Side-chain replacements in a minibinder for an Enterobacteriaceae repressor

A tryptophan near the C-terminus of the target, a repressor from Enterobacteriaceae, is the most distinctive residue of the binding site. It sits toward one end of a mostly helical surface where hydrophobic side chains are interspersed with charged ones. Every structure and binding outcome described here is computed rather than measured.

Target sequence: METKEIRRLRLKEWFKDRTLPPKEKSYLSQLMSGKSTFGEKAARRIEQTYGMPGGYLDMEPEDTTESSSSRSMALTPNQLELLQIFSAFPDNEQQEIIKELRNKKEAMEDLVARWLARQGRRA

Starting binder sequence: SPPPANVEGLSAEEFMRFLREYLRYILVDLLVRFMRRRRIRIYGSSPEVEAMFRRLREILWEFALELLDRIGERFN

A model of the two together, with the target as the first chain:
Amino acid sequence: METKEIRRLRLKEWFKDRTLPPKEKSYLSQLMSGKSTFGEKAARRIEQTYGMPGGYLDMEPEDTTESSSSRSMALTPNQLELLQIFSAFPDNEQQEIIKELRNKKEAMEDLVARWLARQGRRA
Amino acid sequence: SPPPANVEGLSAEEFMRFLREYLRYILVDLLVRFMRRRRIRIYGSSPEVEAMFRRLREILWEFALELLDRIGERFN
């Protein structure tokens, strides 16, 4: 995909859920419609002016979406479901569940430590 | 099979097999039963609640398998 077309699509995506700034509304509309030249200087200025990450307007649209959705800050479907189940309990019951989980974790760690000590005469 | 108190004498392969059964029944199944009993006490039971706890067991078992893999790597 050509750079100017990438810039046009990324600009549309950025403002998809945002109000166009009144000061530049006509200019941004012309860039999005392809009626104005969308060069490097304009792209860097727009990124800085509206708080986009540097180079945002030159990133391929599909690559950005896939990569962002798999980042470490995103919870997996399993993690979300676990959180939803847990959050349905009152706070005092949540504390009891955490206490039980901690107890079982400690018991397992003791078993592992005892086995390792036997194999190596120390942990 | 030998009582859990004799785990120190197991080979690495035998210990990992024991630990897999331990995590399944002592960690996953008992924890799910603990949570299920508390949920039913608060809100009652339904087919939807029972399905939720079956799904919870699957989720916790997947995490337990990841934990087993990490533990096994320490033995190598």
């Amino acid at each position: 995909m050509e750079t100017k077309e990438i810039r046009r699509l990324r600009l549309k995506e950025w403002f998809k859920d945002r109000t166009l700034p009144p000061k530049e509304k006509s200019y941004l509309s012309q860039l999005m419609s392809g009626k104005s030249t969308f060069g490097e200087k304009a792209a860097r200025r727009i990124e800085q002016t509206y708080g986009m990450p540097g180079g945002y307007l030159d990133m391929e649209p599909e690559d950005t979406t896939e990569s962002s959705s798999s980042r470490s800050m995103a919870l997996t479907p399993n993690q979300l479901e676990l959180l939803q189940i847990f959050s349905a309990f009152p706070d005092n019951e949540q504390q009891e569940i955490i206490k039980e989980l901690r107890n079982k974790k400690e018991a397992m760690e003791d078993l592992v430590a005892r086995w390792l000590a036997r194999q190596g005469r120390r942990a | 099979s030998p009582p859990p108190a004799n785990v120190e004498g197991l080979s690495a392969e035998e210990f990992m097999r024991f630990l897999r059964e331990y995590l399944r029944y002592i960690l996953v199944d008992l924890l799910v039963r603990f949570m299920r009993r508390r949920r039913i006490r608060i809100y009652g039971s339904s087919p939807e609640v029972e399905a939720m706890f079956r799904r919870l067991r699957e989720i916790l078992w997947e995490f337990a398998l990841e934990l087993l893999d990490r533990i096994g790597e320490r033995f190598n």

The binder has 76 residues, and all higher residue numbers belong to the target. It meets the site through an N-terminal loop and two helices. Each variant makes one replacement in the best design so far, which at first is the starting design.

Ile59→Val shortens a side chain in the binder's second helix that rests against target Asn78 and Glu81. Under this replacement, predicted affinity goes down, and Ile59 stays. The variant has no reliable modelled placement, so its contacts are unknown. Valine keeps the branching of isoleucine with one carbon fewer, which suggests that a close fit matters here.

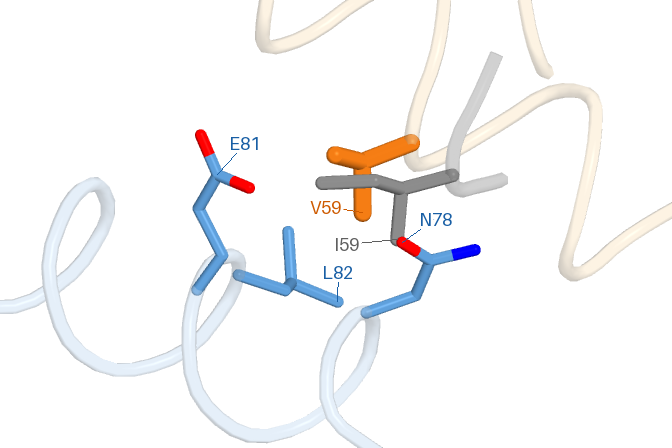
Ile59→Val beside target Asn78, Glu81 and Leu82, with the old side chain in gray, the new one in orange and target residues in blue. These views use one predicted model apiece and draw its polar contacts as dashes; only those that persist from model to model count as bonds in the text.

Phe34→Lys puts a positive charge in the first helix, where the ring lies across target Glu96, Ile97 and Glu100. Benchmarked against the best design so far, the variant ranks about equally for predicted binding and is not carried forward. Lys34 keeps only the contact with Glu100, now with a salt bridge. Elsewhere, binder Leu31 and Phe53 gain contacts while Tyr22 and Ile42 lose some, so gains and losses may simply cancel.

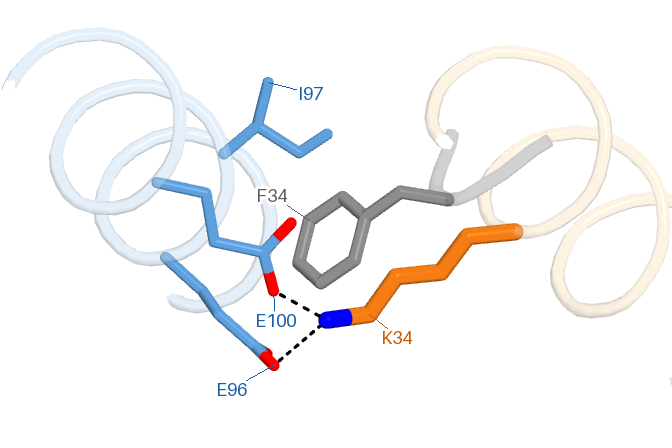
Phe34→Lys with target Glu96, Ile97 and Glu100.

Leu27→Met changes a first-helix residue that leans on target Lys104. Predicted binding with this replacement worsens sharply, and Leu27 is retained. No dependable bound arrangement emerges to explain the loss. Both side chains are hydrophobic, so the branched shape of leucine may provide support that the more flexible methionine does not.

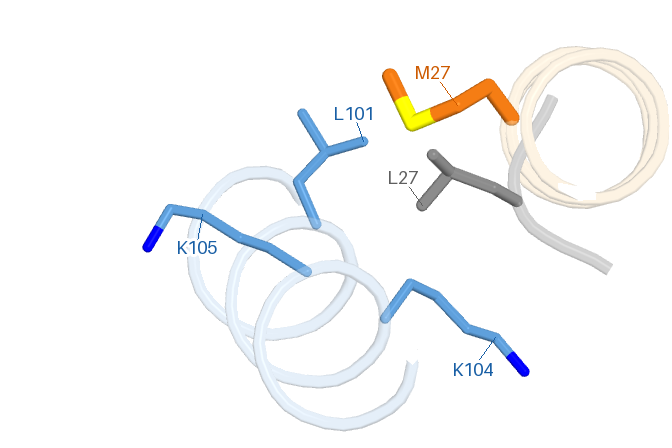
Leu27→Met with target Leu101, Lys104 and Lys105.

Ile59→Tyr brings an aromatic ring to the second-helix position that touches target Asn78 and Glu81. In the computed complex, the variant binds far less favorably than the best design so far and is set aside. Its placement is too uncertain for contacts to be read. Since the smaller valine also loses ground, the space probably suits something close to isoleucine in size and shape.

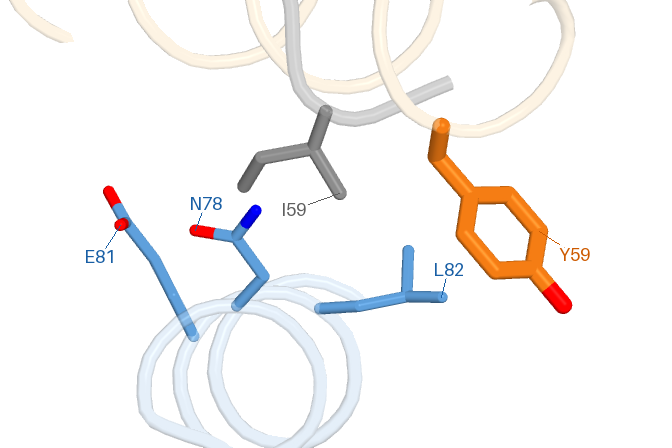
Ile59→Tyr, laid onto the earlier design's pose, with target Asn78, Glu81 and Leu82.

Phe75→Val removes a ring at the end of the second helix that contacts target Trp115 and Leu116. The variant is a keeper, predicted to bind better, and becomes the best design so far. Val75 still touches Trp115 but leaves Leu116, and both it and binder Arg74 form backbone hydrogen bonds with target Arg121. A smaller side chain may let the end of the binder settle more comfortably against the target.

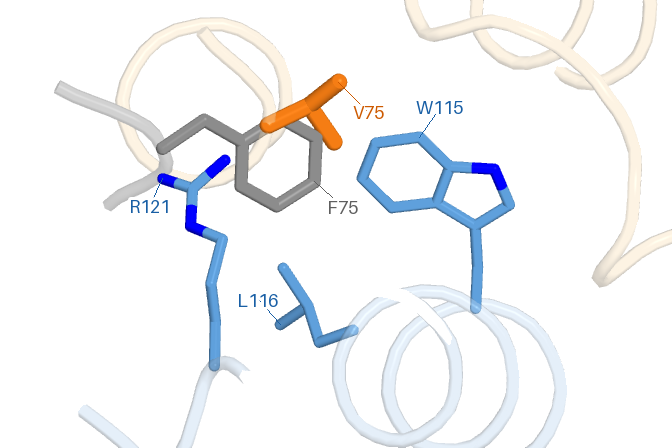
Phe75→Val with target Trp115, Leu116 and Arg121.

Phe63→Leu, made with Val75 in place, alters a second-helix residue that now lies against target Asn78 and Gln79. In the prediction, the variant looks like a worse binder than the best design so far, so Phe63 stays. Leu63 only grazes Gln79 and Leu82. Binder Leu60 picks up target Leu82, but Phe34 loses Glu100 and Ile42 loses Glu93. Leucine seems unable to cover the surface that the flat ring covers.

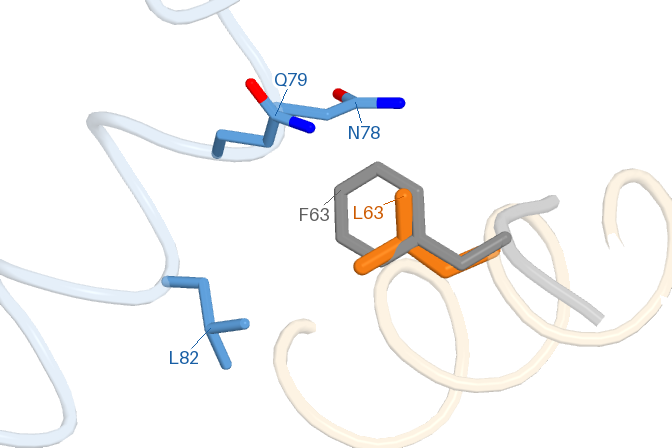
Phe63→Leu with target Asn78, Gln79 and Leu82.

Arg55→Asn replaces a second-helix arginine that hydrogen-bonds to target Asn78 and lies along Glu81, forming a salt bridge with it. Under this replacement, computed affinity falls steeply, and Arg55 is kept. Asn55 makes only glancing contact with Glu81, and binder Ile42 comes away from target Pro90 and Glu93. The short, neutral amide probably lacks both the reach and the charge needed to secure this polar patch.

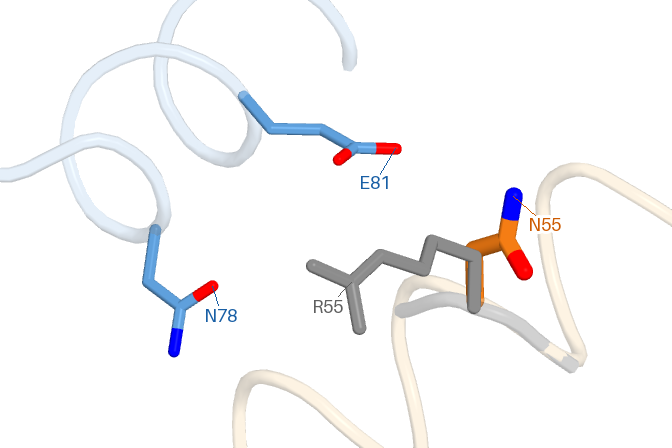
Arg55→Asn with target Asn78 and Glu81.

Phe15→Ile exchanges a first-helix ring, seated against target Val112 and Trp115, for a branched aliphatic group. Compared with the best design so far, the variant ranks far lower for predicted binding and is dropped. It cannot be positioned on the target with confidence. Hydrophobicity alone appears insufficient here, perhaps because the tryptophan is better matched by a broad aromatic neighbor.

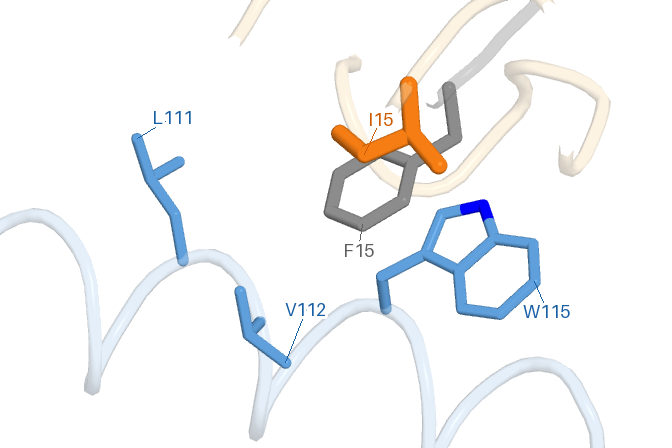
Phe15→Ile with target Leu111, Val112 and Trp115.

Ile42→Phe enlarges a residue late in the first helix that touches target Pro90 and Glu93. Modelled binding with this replacement worsens, and Ile42 remains. Phe42 finds no lasting contact, and the neighboring interface rearranges: binder Met35 leaves Phe89 and Ile97, Phe34 trades Glu100 for Phe89, and Arg33 forms a salt bridge with Glu100. The rigid ring may fit poorly beside the target's loop and shift this part of the helix.

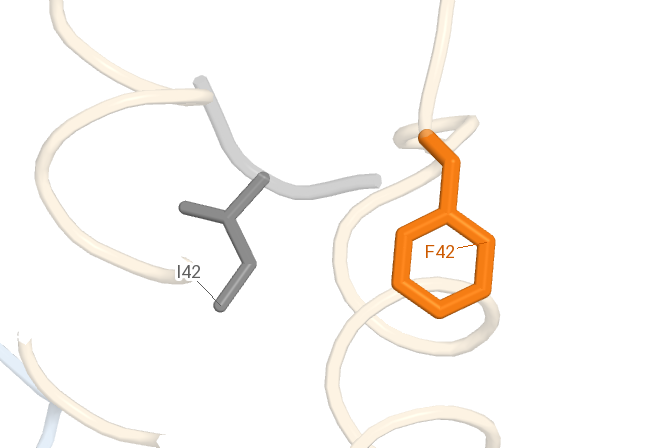
Ile42→Phe, with the old binder laid onto the new pose.

Phe63→Met puts a flexible chain in place of the second-helix ring that meets target Asn78 and Gln79. In the modelled complex, the variant binds less favorably than the best design so far and is not adopted. Met63 and binder Leu60 both contact target Leu82, while binder Phe34, Arg38 and Arg39 lose packing with Glu100, Glu93 and Phe89, respectively. As with leucine, contact with Leu82 apparently does not make up for the missing ring.

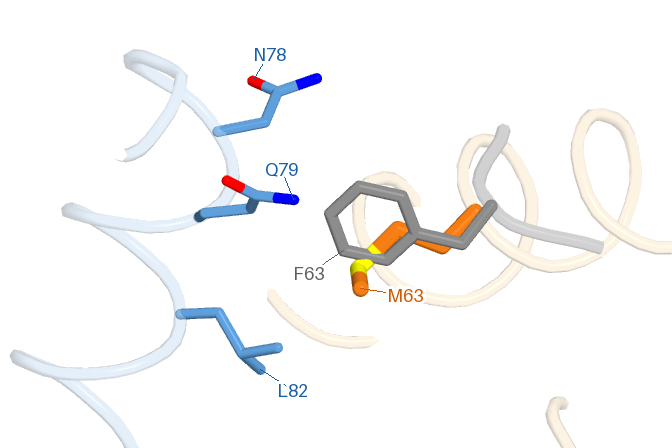
Phe63→Met with target Asn78, Gln79 and Leu82.

Ile42→Arg places a long, charged side chain where isoleucine contacts target Pro90 and Glu93. The prediction shows no real gain or loss, and Ile42 stays. Arg42 exchanges those packing contacts for a salt bridge with Glu93. Binder Arg38 gains a salt bridge with Glu96, and Phe34 loses touch with Glu100. Unlike phenylalanine, arginine can pair with this acidic surface, which may repay the lost packing.

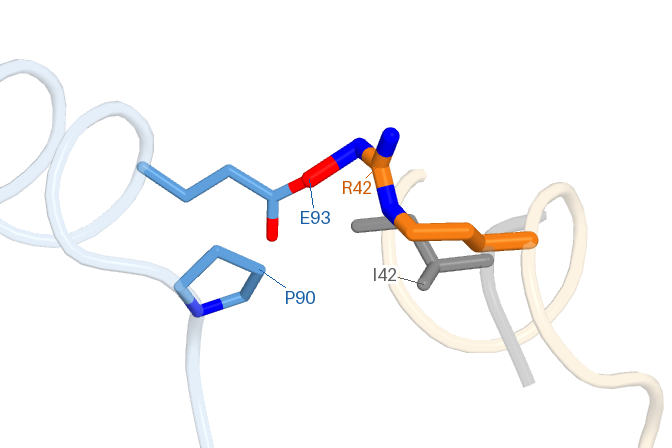
Ile42→Arg with target Pro90 and Glu93.

Glu8→Asp shortens an acidic residue in the binder's N-terminal loop. The glutamate lies against target Arg114 and Arg118, with a salt bridge to Arg114 and a backbone hydrogen bond to Gln119. As modelled, the variant looks like a weaker binder than the best design so far, and Glu8 is retained. Asp8 forms salt bridges with both arginines and still rests on Arg118, but loses the packing against Arg114 and the bond to Gln119. Reach seems to matter more here than an added charge pair.

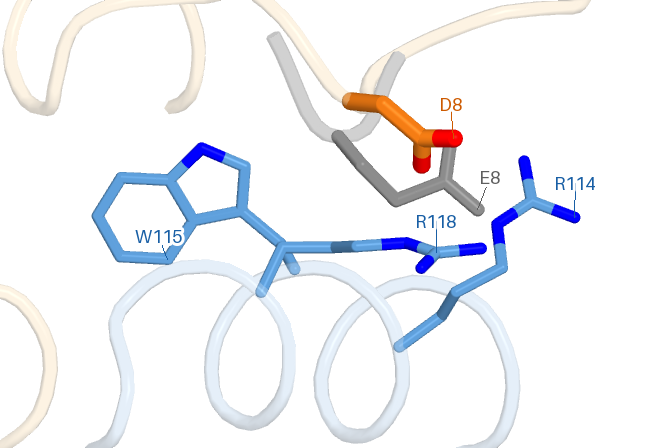
Glu8→Asp with target Arg114, Trp115 and Arg118.

Phe15→Asn puts a small polar amide where the first-helix ring meets target Val112 and Trp115. Under this replacement, expected affinity drops a long way, so Phe15 stays. There is no trustworthy bound structure to inspect. With isoleucine also faring badly, the likeliest reading is that this hydrophobic patch needs the size and flat face of the ring.

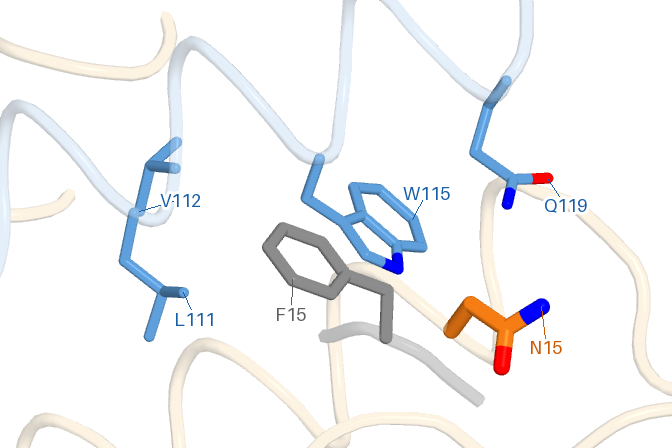
Phe15→Asn with target Leu111, Val112, Trp115 and Gln119.

Leu31→Trp adds bulk at a first-helix position that touches target Leu101. Set against the best design so far, the variant ranks lower for computed binding and is discarded. Trp31 makes no consistent contact with the target. Binder Leu19 takes over from Leu67 at target Met108, and Tyr43 takes over from Arg39 at target Phe89, also hydrogen-bonding to its backbone. These scattered changes suggest that the indole does not fit the leucine's place and disturbs how the binder sits.

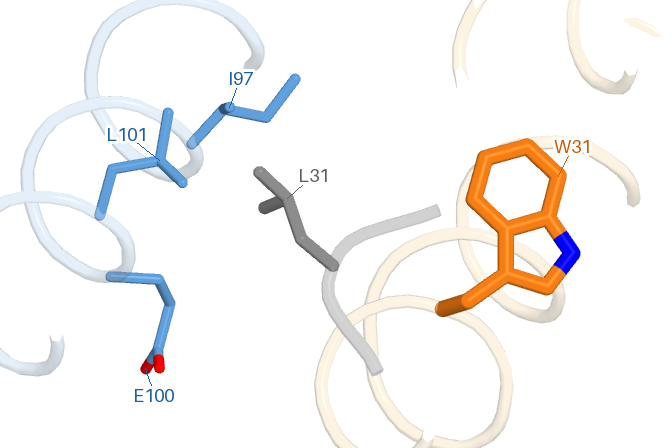
Leu31→Trp with target Ile97, Glu100 and Leu101.

Leu30→Asp introduces a negative charge at a first-helix position that has no persistent contact with the target. Predicted binding with this replacement improves, and Asp30 joins Val75 in the best design so far. The aspartate forms a salt bridge with target Lys104, and binder Ile26 gains a backbone hydrogen bond with the same lysine. Target Glu100 brings a like charge close by, but engaging the lysine appears to outweigh that repulsion.

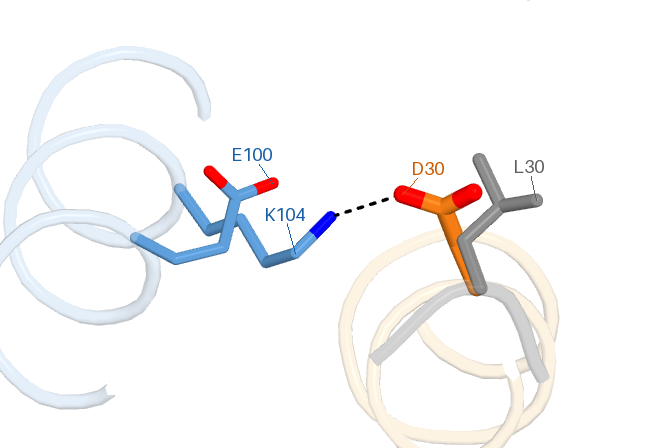
Leu30→Asp with target Glu100 and Lys104.

Leu23→Ile moves the branch point of a first-helix side chain that rests on target Met108. In the computed complex, the variant binds about as favorably as the best design so far, which keeps Leu23. Ile23 touches the same methionine, and no other contacts change. This spot seems to accept either shape of medium-sized hydrophobic residue.

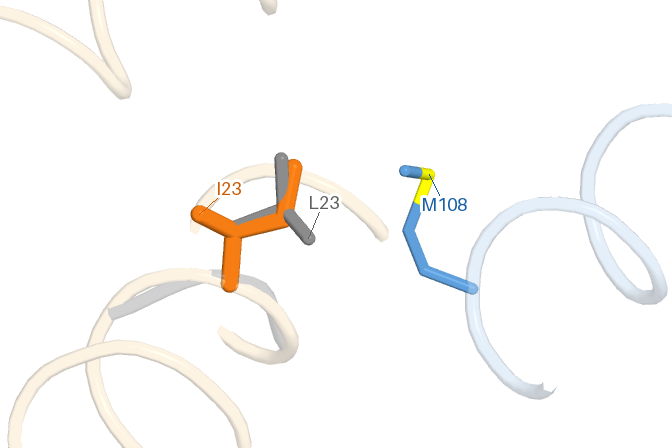
Leu23→Ile with target Met108, the old binder laid onto the new pose.

Glu62→Ile replaces a second-helix glutamate that hydrogen-bonds to target Asn78. The variant brings neither gain nor loss in predicted binding, and Glu62 stays. Ile62 gives up the hydrogen bond and merely brushes Asn78. That bond probably contributes little, as is common when water can satisfy the same polar groups.

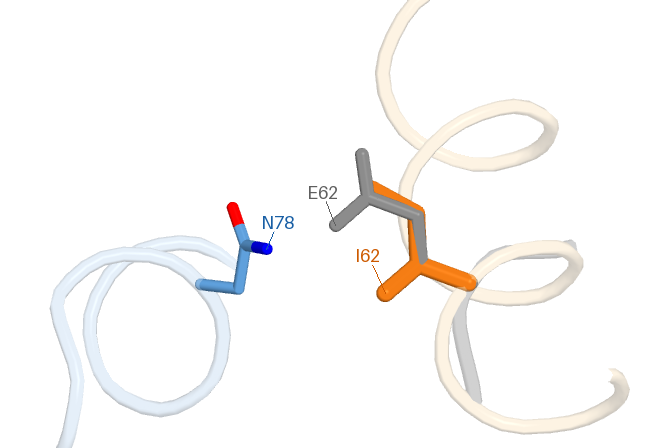
Glu62→Ile with target Asn78.

Arg39→Phe puts a ring in the first helix where arginine lies against Phe89 in the target's loop. In the prediction, the variant looks like a better binder than the best design so far, and the replacement is kept. Phe39 maintains the contact with Phe89 and adds one with target Ala88. An aromatic side chain likely suits these nonpolar neighbors better than a charged one does.

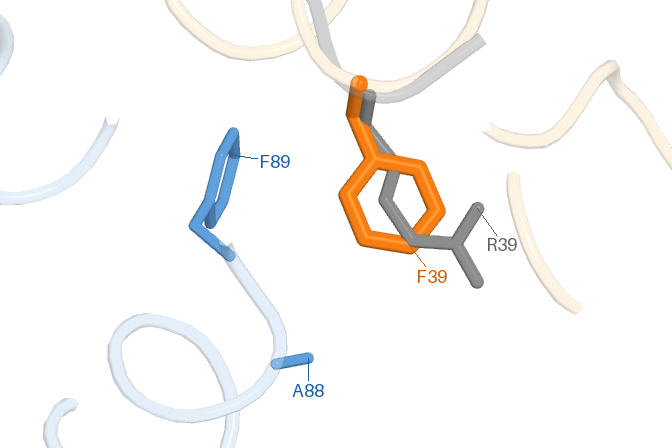
Arg39→Phe with target Ala88 and Phe89.

The best design overall carries Leu30→Asp/Arg39→Phe/Phe75→Val. It is predicted to bind far better than the starting design, and its interface is modelled with confidence.

Final binder sequence: SPPPANVEGLSAEEFMRFLREYLRYILVDDLVRFMRRRFIRIYGSSPEVEAMFRRLREILWEFALELLDRIGERVN

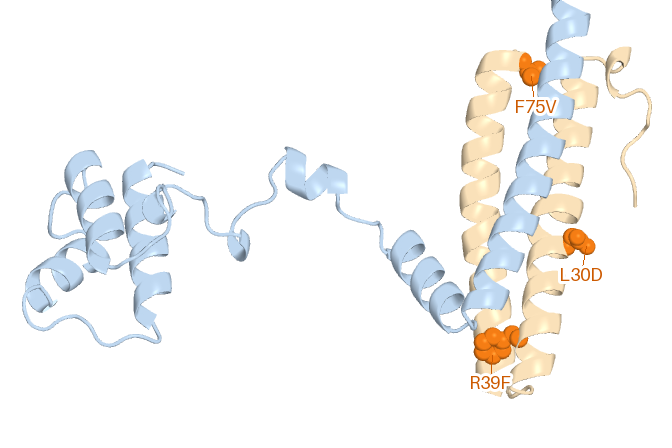
The whole final complex, with the target in pale blue, the binder in pale orange and the side chains of Leu30→Asp/Arg39→Phe/Phe75→Val as orange spheres.

Around target Trp115, the predictions favor an aromatic ring at binder position 15 and the smaller valine over phenylalanine at 75. The hydrogen bonds to target Arg121 that accompany Val75 at first are absent from the final complex, so they are a doubtful feature to design around. At binder position 8, glutamate is preferred to aspartate against target Arg114 and Arg118.

In the middle of the site, the predictions favor leucine at binder positions 27 and 31 and an aspartate at 30 to pair with target Lys104. By the target's loop, they favor phenylalanine at 39 against Ala88 and Phe89, with either isoleucine or arginine at 42. The target patch from Asn78 to Leu82 is best served by a long, positive arginine at 55, a closely fitting isoleucine at 59 and a phenylalanine at 63. There is more freedom at binder positions 23, 34 and 62, where isoleucine, lysine and isoleucine, respectively, each leave predicted binding about level.

The replacements most worth avoiding, given their large predicted losses, are those that remove the ring at 15, take the length and charge from 55, or put methionine at 27 or tyrosine at 59. Bulky aromatics at 31 and 42, valine at 59 and nonaromatic substitutes at 63 are also disfavored. Overall, the predictions favor side chains matched to the local shape and charge of this target over those that simply add hydrophobic bulk.